# Designing a minibinder against a RidA family protein

An arginine with a long, positively charged side chain stands at one edge of this site on a RidA family protein. Beside it runs a loop rich in proline, with a valine, a glycine and several exposed backbone groups.

Target sequence: MNQSTTTETANLIEVRTEDAPAPVGPYSQAIRIHPGQGEASGGLVFVSGQIPLDPKTAKLVVGEIEDETRQVLANLKAVLEASGASLASVVKATVYLTDMSLFPRVNAIYAEAFDSDPAPARATVEVSALPLGAHVEIDAIARC

Starting binder, an 80-residue minibinder: RSAEFAEKFTGLTPEQIDAIEALFENARAEYALYLAGQGIYSEELLDELMERAEEELPPDATPWDVQEALKRVVRELISQ

In silico complex, binder last:
Amino acid sequence: MNQSTTTETANLIEVRTEDAPAPVGPYSQAIRIHPGQGEASGGLVFVSGQIPLDPKTAKLVVGEIEDETRQVLANLKAVLEASGASLASVVKATVYLTDMSLFPRVNAIYAEAFDSDPAPARATVEVSALPLGAHVEIDAIARC
Amino acid sequence: RSAEFAEKFTGLTPEQIDAIEALFENARAEYALYLAGQGIYSEELLDELMERAEEELPPDATPWDVQEALKRVVRELISQ
Repeated sequence: MNQSTTTETANLIEVRTEDAPAPVGPYSQAIRIHPGQGEASGGLVFVSGQIPLDPKTAKLVVGEIEDETRQVLANLKAVLEASGASLASVVKATVYLTDMSLFPRVNAIYAEAFDSDPAPARATVEVSALPLGAHVEIDAIARC
Repeated sequence: RSAEFAEKFTGLTPEQIDAIEALFENARAEYALYLAGQGIYSEELLDELMERAEEELPPDATPWDVQEALKRVVRELISQ
């Protein structure tokens, strides 16, 4: 029994998966929304920025920027798939780096993951810091 | 980490206990920023949040149990 809560949060669905890091703050792994009625109308999913945390250990991956980027994309993929989306259905991604000189190395791996045509819209920015000392973070908006 | 902390999680492996500990370390950083954004940050309030959330965890806690405990305790602390 719990409650029928579909009317309390109509059209907003929290996405949860054990295959990506659990959120330990006031946010969700992703929120799926439906702009129309019914499941046939499709929707959008907004995925929280992923840092290179290993979902089993809750610790940052130790290694090169390539190791960090692969973990970020694995986390992003897991949340997207739990949302009914995929890397191929991403329409916008934002890449956050603590050092823009890392961009070519991150981009090479990014390009393998986002190899759809057309490619997603993208921003890439340098920031002063990322959580827990990560060097790369990626968020995404996707069709689901 | 203290033996007292590890002893409460009788349903977890040592690796899982380490992960719970890491989650609390990550949560401490995140909730410090959150409380500051609410205008109520203090080290004492942050310590209380972490301690009360830890006290609520079952012996076989999952990462999601940690998240739910933190959410509930922070709501209680802000509403008081």

All structures and binding effects described here were computed, and none has been tested experimentally.

At the start, binder helix 2 lay along target V24, G25 and P26 and reached T57, A58, K59 and L132. Helix 4 faced the arginine, R16, together with target P23 and Q29. Each round made its changes on the best design so far and was judged against it.

## Helix 4 and the P23 loop

Round 1 made A22->Q and Q67->S, and the design ranked far better. Binder Q22 lay against target A58 and K59, as the alanine had. S67 kept the contact with target P23 and added a hydrogen bond to its backbone. Binder Y31, W64 and K71 also gained backbone hydrogen bonds, to target G25, T17 and Y27 respectively. The shorter serine may have let the binder settle closer, although the two changes were not tested separately. Both were carried forward.

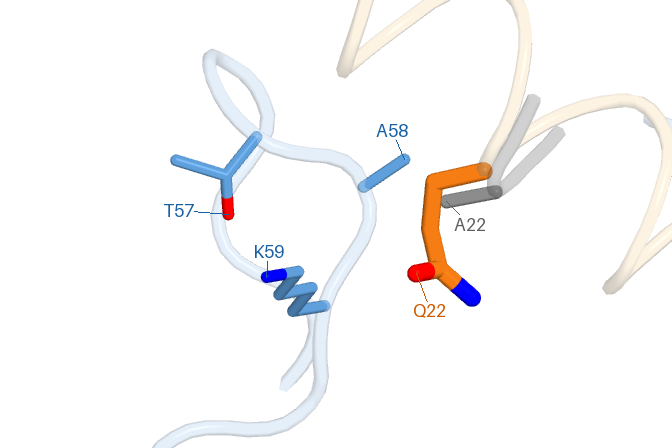
Binder A22->Q beside target T57, A58 and K59, with the old side chain in gray, the new one in orange and target residues in blue. In every panel, a dashed line is a polar contact in that particular model; the discussion ignores those that don't recur across predictions.

With S67->D and E68->P in round 2, predicted affinity fell sharply. D67 traded target P23 for contact with V24 and a hydrogen bond to the G25 backbone. P68 gave up the salt bridge to target R16, and binder W64 lost its bond to target T17. Proline can also distort a helix, so the cost may have been structural as well as electrostatic. The pair was discarded.

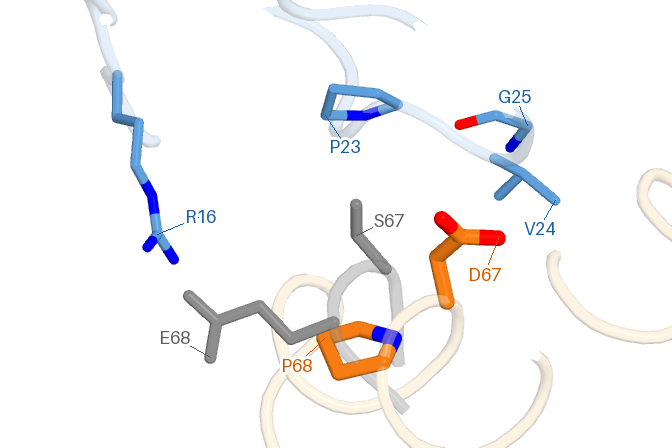
Binder S67->D and E68->P with target R16, P23, V24 and G25.

Round 3 tried Y34->F and K71->A, which left the ranking about level. F34 rested on target P26 just as the tyrosine had, suggesting that the hydroxyl added little. A71 lost the hydrogen bond to the target Y27 backbone without an evident penalty. Neither change was kept.

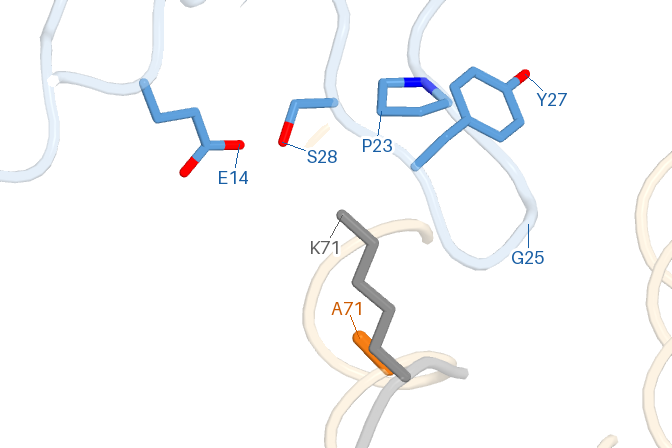
Binder K71->A near target E14, P23, G25, Y27 and S28.

## Helix 2 from A58 to P26

Round 4 introduced L23->F and N26->W, and the modelled interaction became much weaker. Binder F23 left target A58 for A22 and P23, still touching V24. W26 spread over target V24, I51, L53, P131 and L132 but lost the asparagine's hydrogen bond to the A58 backbone, while binder Q22 also came away from A58. The new hydrophobic contacts, and a salt bridge from binder D18 to target K59, apparently could not offset that loosening. Both changes were dropped.

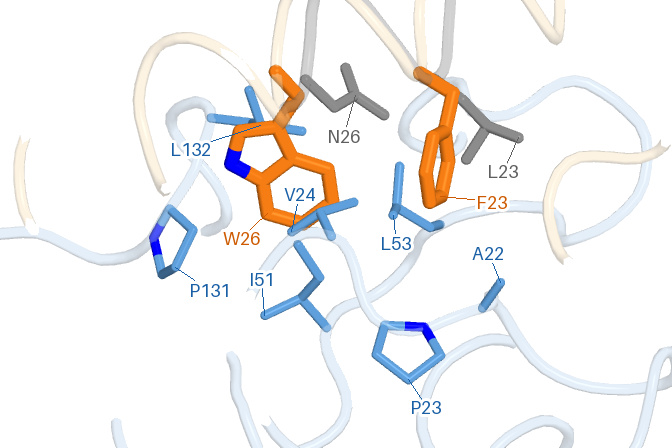
Binder N26->W and L23->F among target A22, P23, V24, I51, L53, P131 and L132.

After Q22->R and Y31->L in round 5, the design was predicted to bind far worse. Binder R22 brought a positive charge close to target K59. L31 no longer held target G25 or P26, losing both the tyrosine's packing and its hydrogen bond, and binder Y34 slipped off P26 too. Charge repulsion and the missing ring were both plausible causes. The round 1 design remained the best so far.

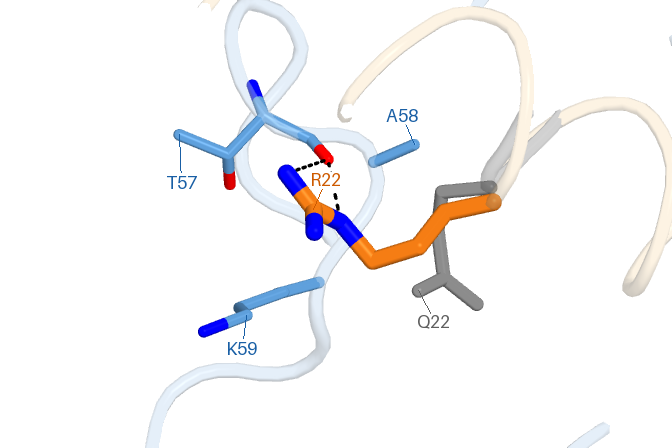
Binder Q22->R next to target T57, A58 and K59.

## The edges of the P23 loop

Round 6 combined E30->A, T62->F, P63->E and S67->L, and the model rated binding far less likely. It found no reliable placement for the binder, so new contacts could not be read. Previously, binder E30 had touched target G25, T62 and P63 had only grazed the target, and S67 had bonded to the target P23 backbone. Leucine's side chain cannot make that bond, but no single change could be blamed. None was retained.

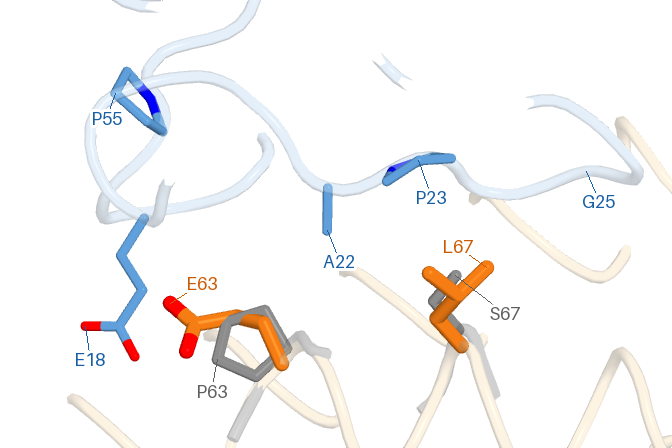
Binder S67->L and P63->E with target E18, A22, P23, G25 and P55.

In round 7, E30->M and P63->V made little difference to predicted affinity. Binder M30 moved from target G25 to the hydrophobic patch of V24, P131 and L132, while V63, like the proline, only brushed target A22. Losses elsewhere, including the bond from binder W64 to target T17, may have cancelled any benefit. The changes were set aside.

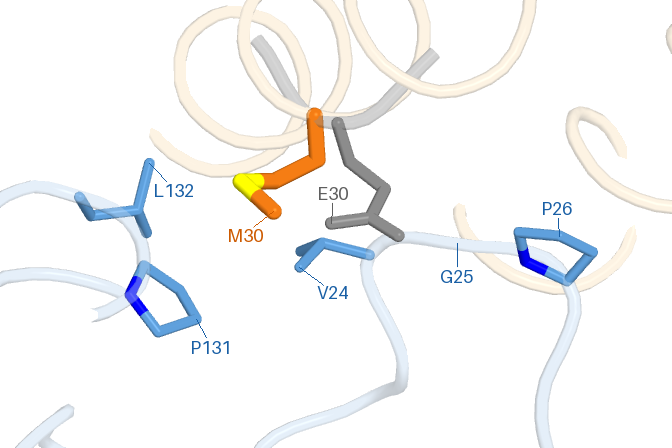
Binder E30->M beside target V24, G25, P26, P131 and L132.

## The two ends of the helix 2 contact

Round 8 made A19->G and Y34->D, and the design ranked worse. Binder A19 had packed against target T57, whereas glycine only skimmed K56, T57 and A58. D34 still touched target P26, but a small charged group is a poorer partner for a proline than an aromatic ring. Glycine may also have made the helix less stable. Neither change went forward.

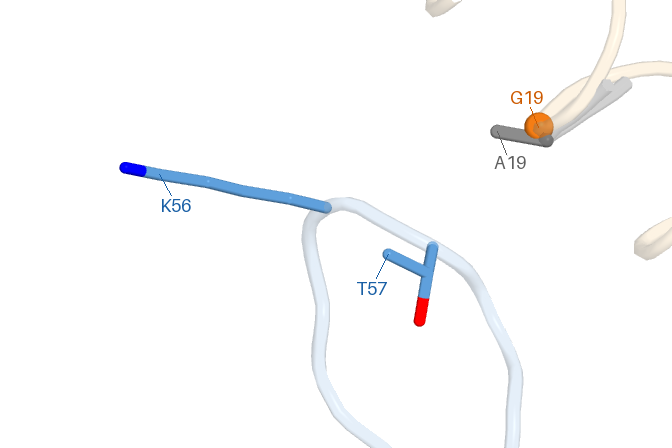
Binder A19->G near target K56 and T57.

The changes in round 9 were A19->E, A27->G, E30->R and Y31->E, and predicted affinity dropped steeply. No dependable complex emerged. The original binder side chains had covered target T57, V24, G25 and P26, an uncharged surface that probably offered little to the new charges, while glycine removed the methyl group facing V24. The whole set was rejected.

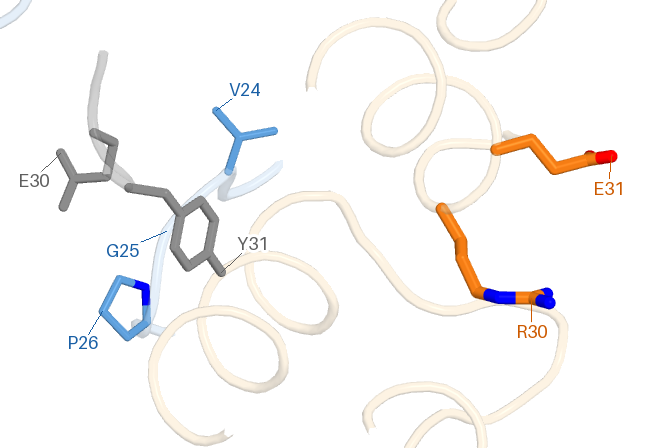
Binder Y31->E and E30->R by target V24, G25 and P26, with the variant laid onto the earlier design's pose.

## Both helices around G25 and P26

Round 10 brought P63->N and K71->Y, with the modelled interaction essentially unchanged. Binder N63 gained a hydrogen bond to the target P55 backbone. Y71 exchanged the lysine's bond to target Y27 for packing against P26. As in round 3, position 71 seemed able to lose that bond cheaply, and the added contacts gave no clear return. The best design so far stayed in place.

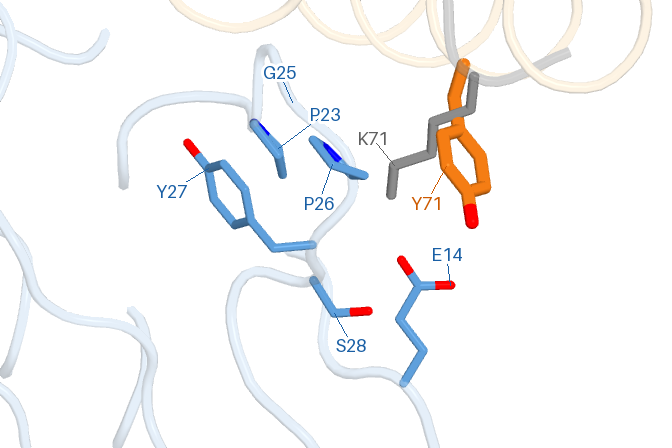
Binder K71->Y with target E14, P23, G25, P26, Y27 and S28.

With Y31->Q, P63->M, S67->V and E68->Y, round 11 ranked far worse. Binder Q31 made only glancing contact with the loop the tyrosine had covered, and Y34 again left target P26. V67 touched target P23 without the serine's hydrogen bond, and Y68 replaced the salt bridge to target R16 with a hydrogen bond to E14. M63 gained packing on target E18 and A22, probably too little to balance these losses. All were discarded.

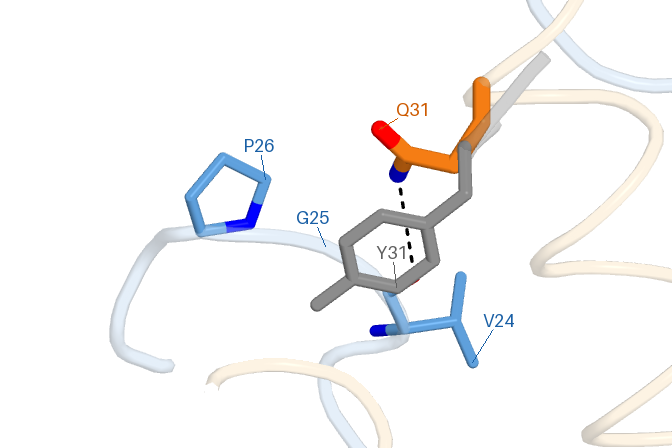
Binder Y31->Q facing target V24, G25 and P26.

Round 12 made L23->H, A27->S, E30->I and K71->Q, and predicted affinity rose. Binder H23 gave up target A58 but kept V24, reached A22 and hydrogen-bonded to the P23 backbone. S27 stayed against target V24, and I30 put a hydrophobic side chain on V24 and L132. Q71 bonded to the backbone of target G25 as well as Y27, and packed against P26. Neutral polar groups pairing with exposed backbone, beside a better covered V24, could explain the gain, though credit belonged to the set. This became the best design so far.

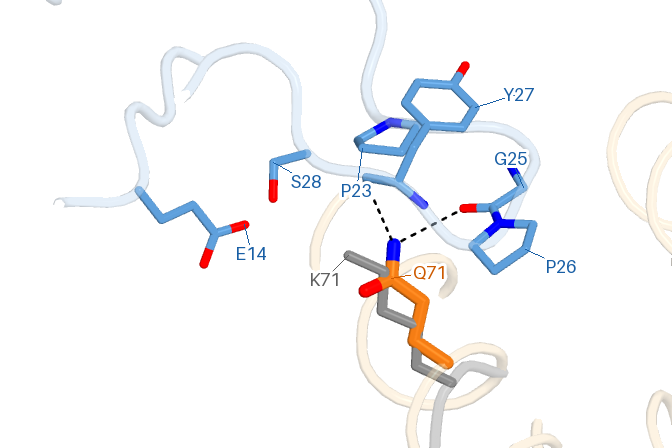
Binder K71->Q among target E14, P23, G25, P26, Y27 and S28.

Following I30->L and Y31->A in round 13, the design was much less likely to bind, by the model. Binder L30 kept the isoleucine's partners and added target P131, but A31 lost hold of target G25 and P26. Binder N26 and S27 came off target V24, and Y34 off P26. Removing the tyrosine looked the likelier cause, since it appeared to support its neighbours' contacts too. The pair was not kept.

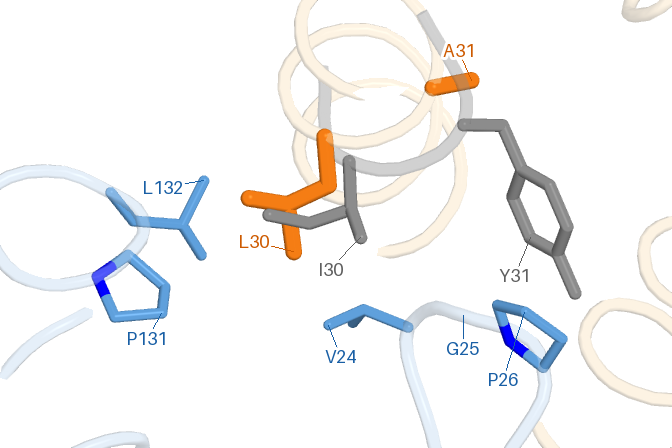
Binder I30->L and Y31->A with target V24, G25, P26, P131 and L132.

## R16 and the loop around T57

Round 14 tried P63->L and E68->D, and the modelled interaction grew stronger. Binder D68 preserved the salt bridge to target R16 with a shorter side chain, though without the glutamate's packing. L63 lightly touched target P55 and K56 in addition to A22. These small shifts did not clearly explain the improvement. Both changes were carried forward.

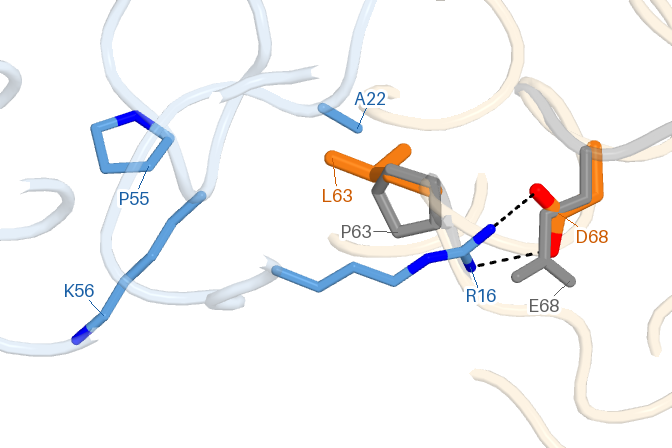
Binder E68->D and P63->L with target R16, A22, P55 and K56.

In round 15, A19->L and D68->P gave a design predicted to bind far worse. Binder L19 added target A58 to its contact with T57, but P68 broke the salt bridge to target R16, as in round 2. Binder Y31 also lost target G25 and P26, and S27 lost V24, suggesting that the binder had shifted. Neither change was adopted.

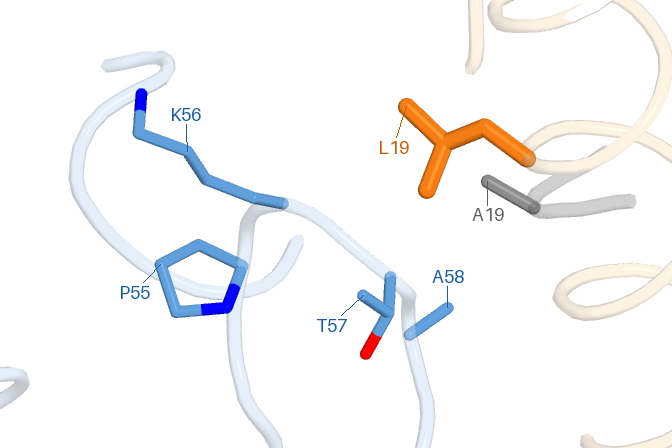
Binder A19->L near target P55, K56, T57 and A58.

## The helix 2 face and R16

Round 16 combined A19->W, N26->G, S27->V and Y34->M, and the ranking fell a long way. The model could not place this binder with confidence. Glycine removed the side chain that had touched target V24 and L132 and bonded to the A58 backbone, and methionine replaced the ring on target P26. The bulkier residues at binder 19 and 27 may have crowded target T57 and V24. The set was dropped.

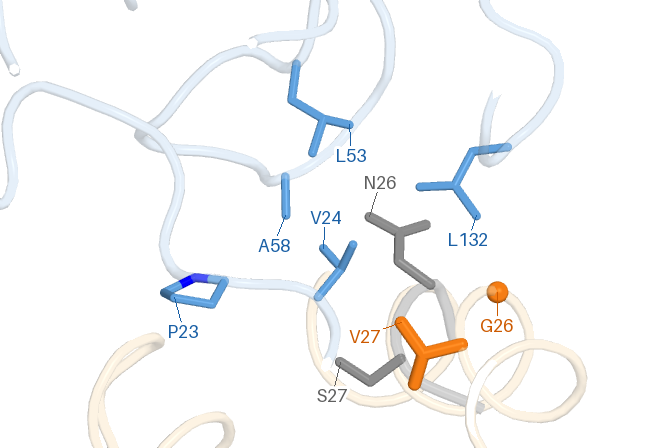
Binder N26->G and S27->V with target P23, V24, L53, A58 and L132.

Round 17 made Y31->P and D68->Y, and the modelled interaction weakened greatly. Again no trustworthy arrangement was found. The changes removed both the ring covering target G25 and P26 and the charge paired with target R16, and the proline may have kinked helix 2. Both were rejected.

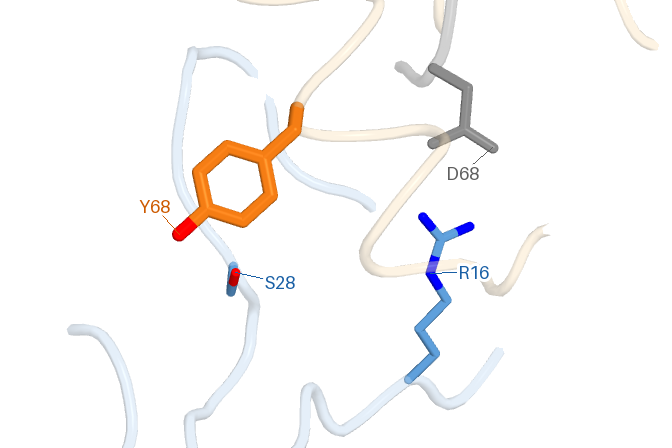
Binder D68->Y near target R16 and S28, with the variant laid onto the earlier design's pose.

## The resulting complex

The best design overall came from round 14. It carried A22->Q, L23->H, A27->S, E30->I, P63->L, Q67->S, E68->D and K71->Q, ranked far better than the start, and had a confidently predicted interface.

Final sequence: RSAEFAEKFTGLTPEQIDAIEQHFENSRAIYALYLAGQGIYSEELLDELMERAEEELPPDATLWDVSDALQRVVRELISQ

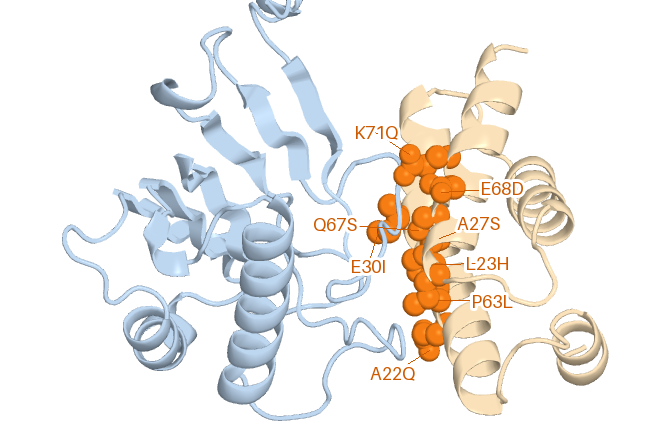
The whole final complex, with the target in pale blue, the binder in pale orange and side chains that differ from the start as orange spheres.

## What this target wants from a binder

The predictions favored tyrosine at binder 31 over target G25 and P26, an acidic residue at 68 for target R16, and serine at 67 for the target P23 backbone. Every variant that gave up one of these ranked far worse, though always alongside other changes. The same held for binder N26, which bonded to the target A58 backbone. Binder W64 lay across target R16, P23 and Q29, but was never varied.

Around that core, the model favored neutral hydrogen-bonding side chains facing the loop backbone, as with binder H23 and Q71, and a hydrophobic residue at 30 against target V24 and L132. Small residues at binder 19 and 27, glutamine at 22 and an aromatic ring at 34 completed the face. Positions 63 and 71 tolerated varied side chains.

The predictions argued against proline at binder 31 or 68, glycine along helix 2, positive charge near target K59, new charges over target V24 to P26, and bulk gained at the expense of a backbone hydrogen bond.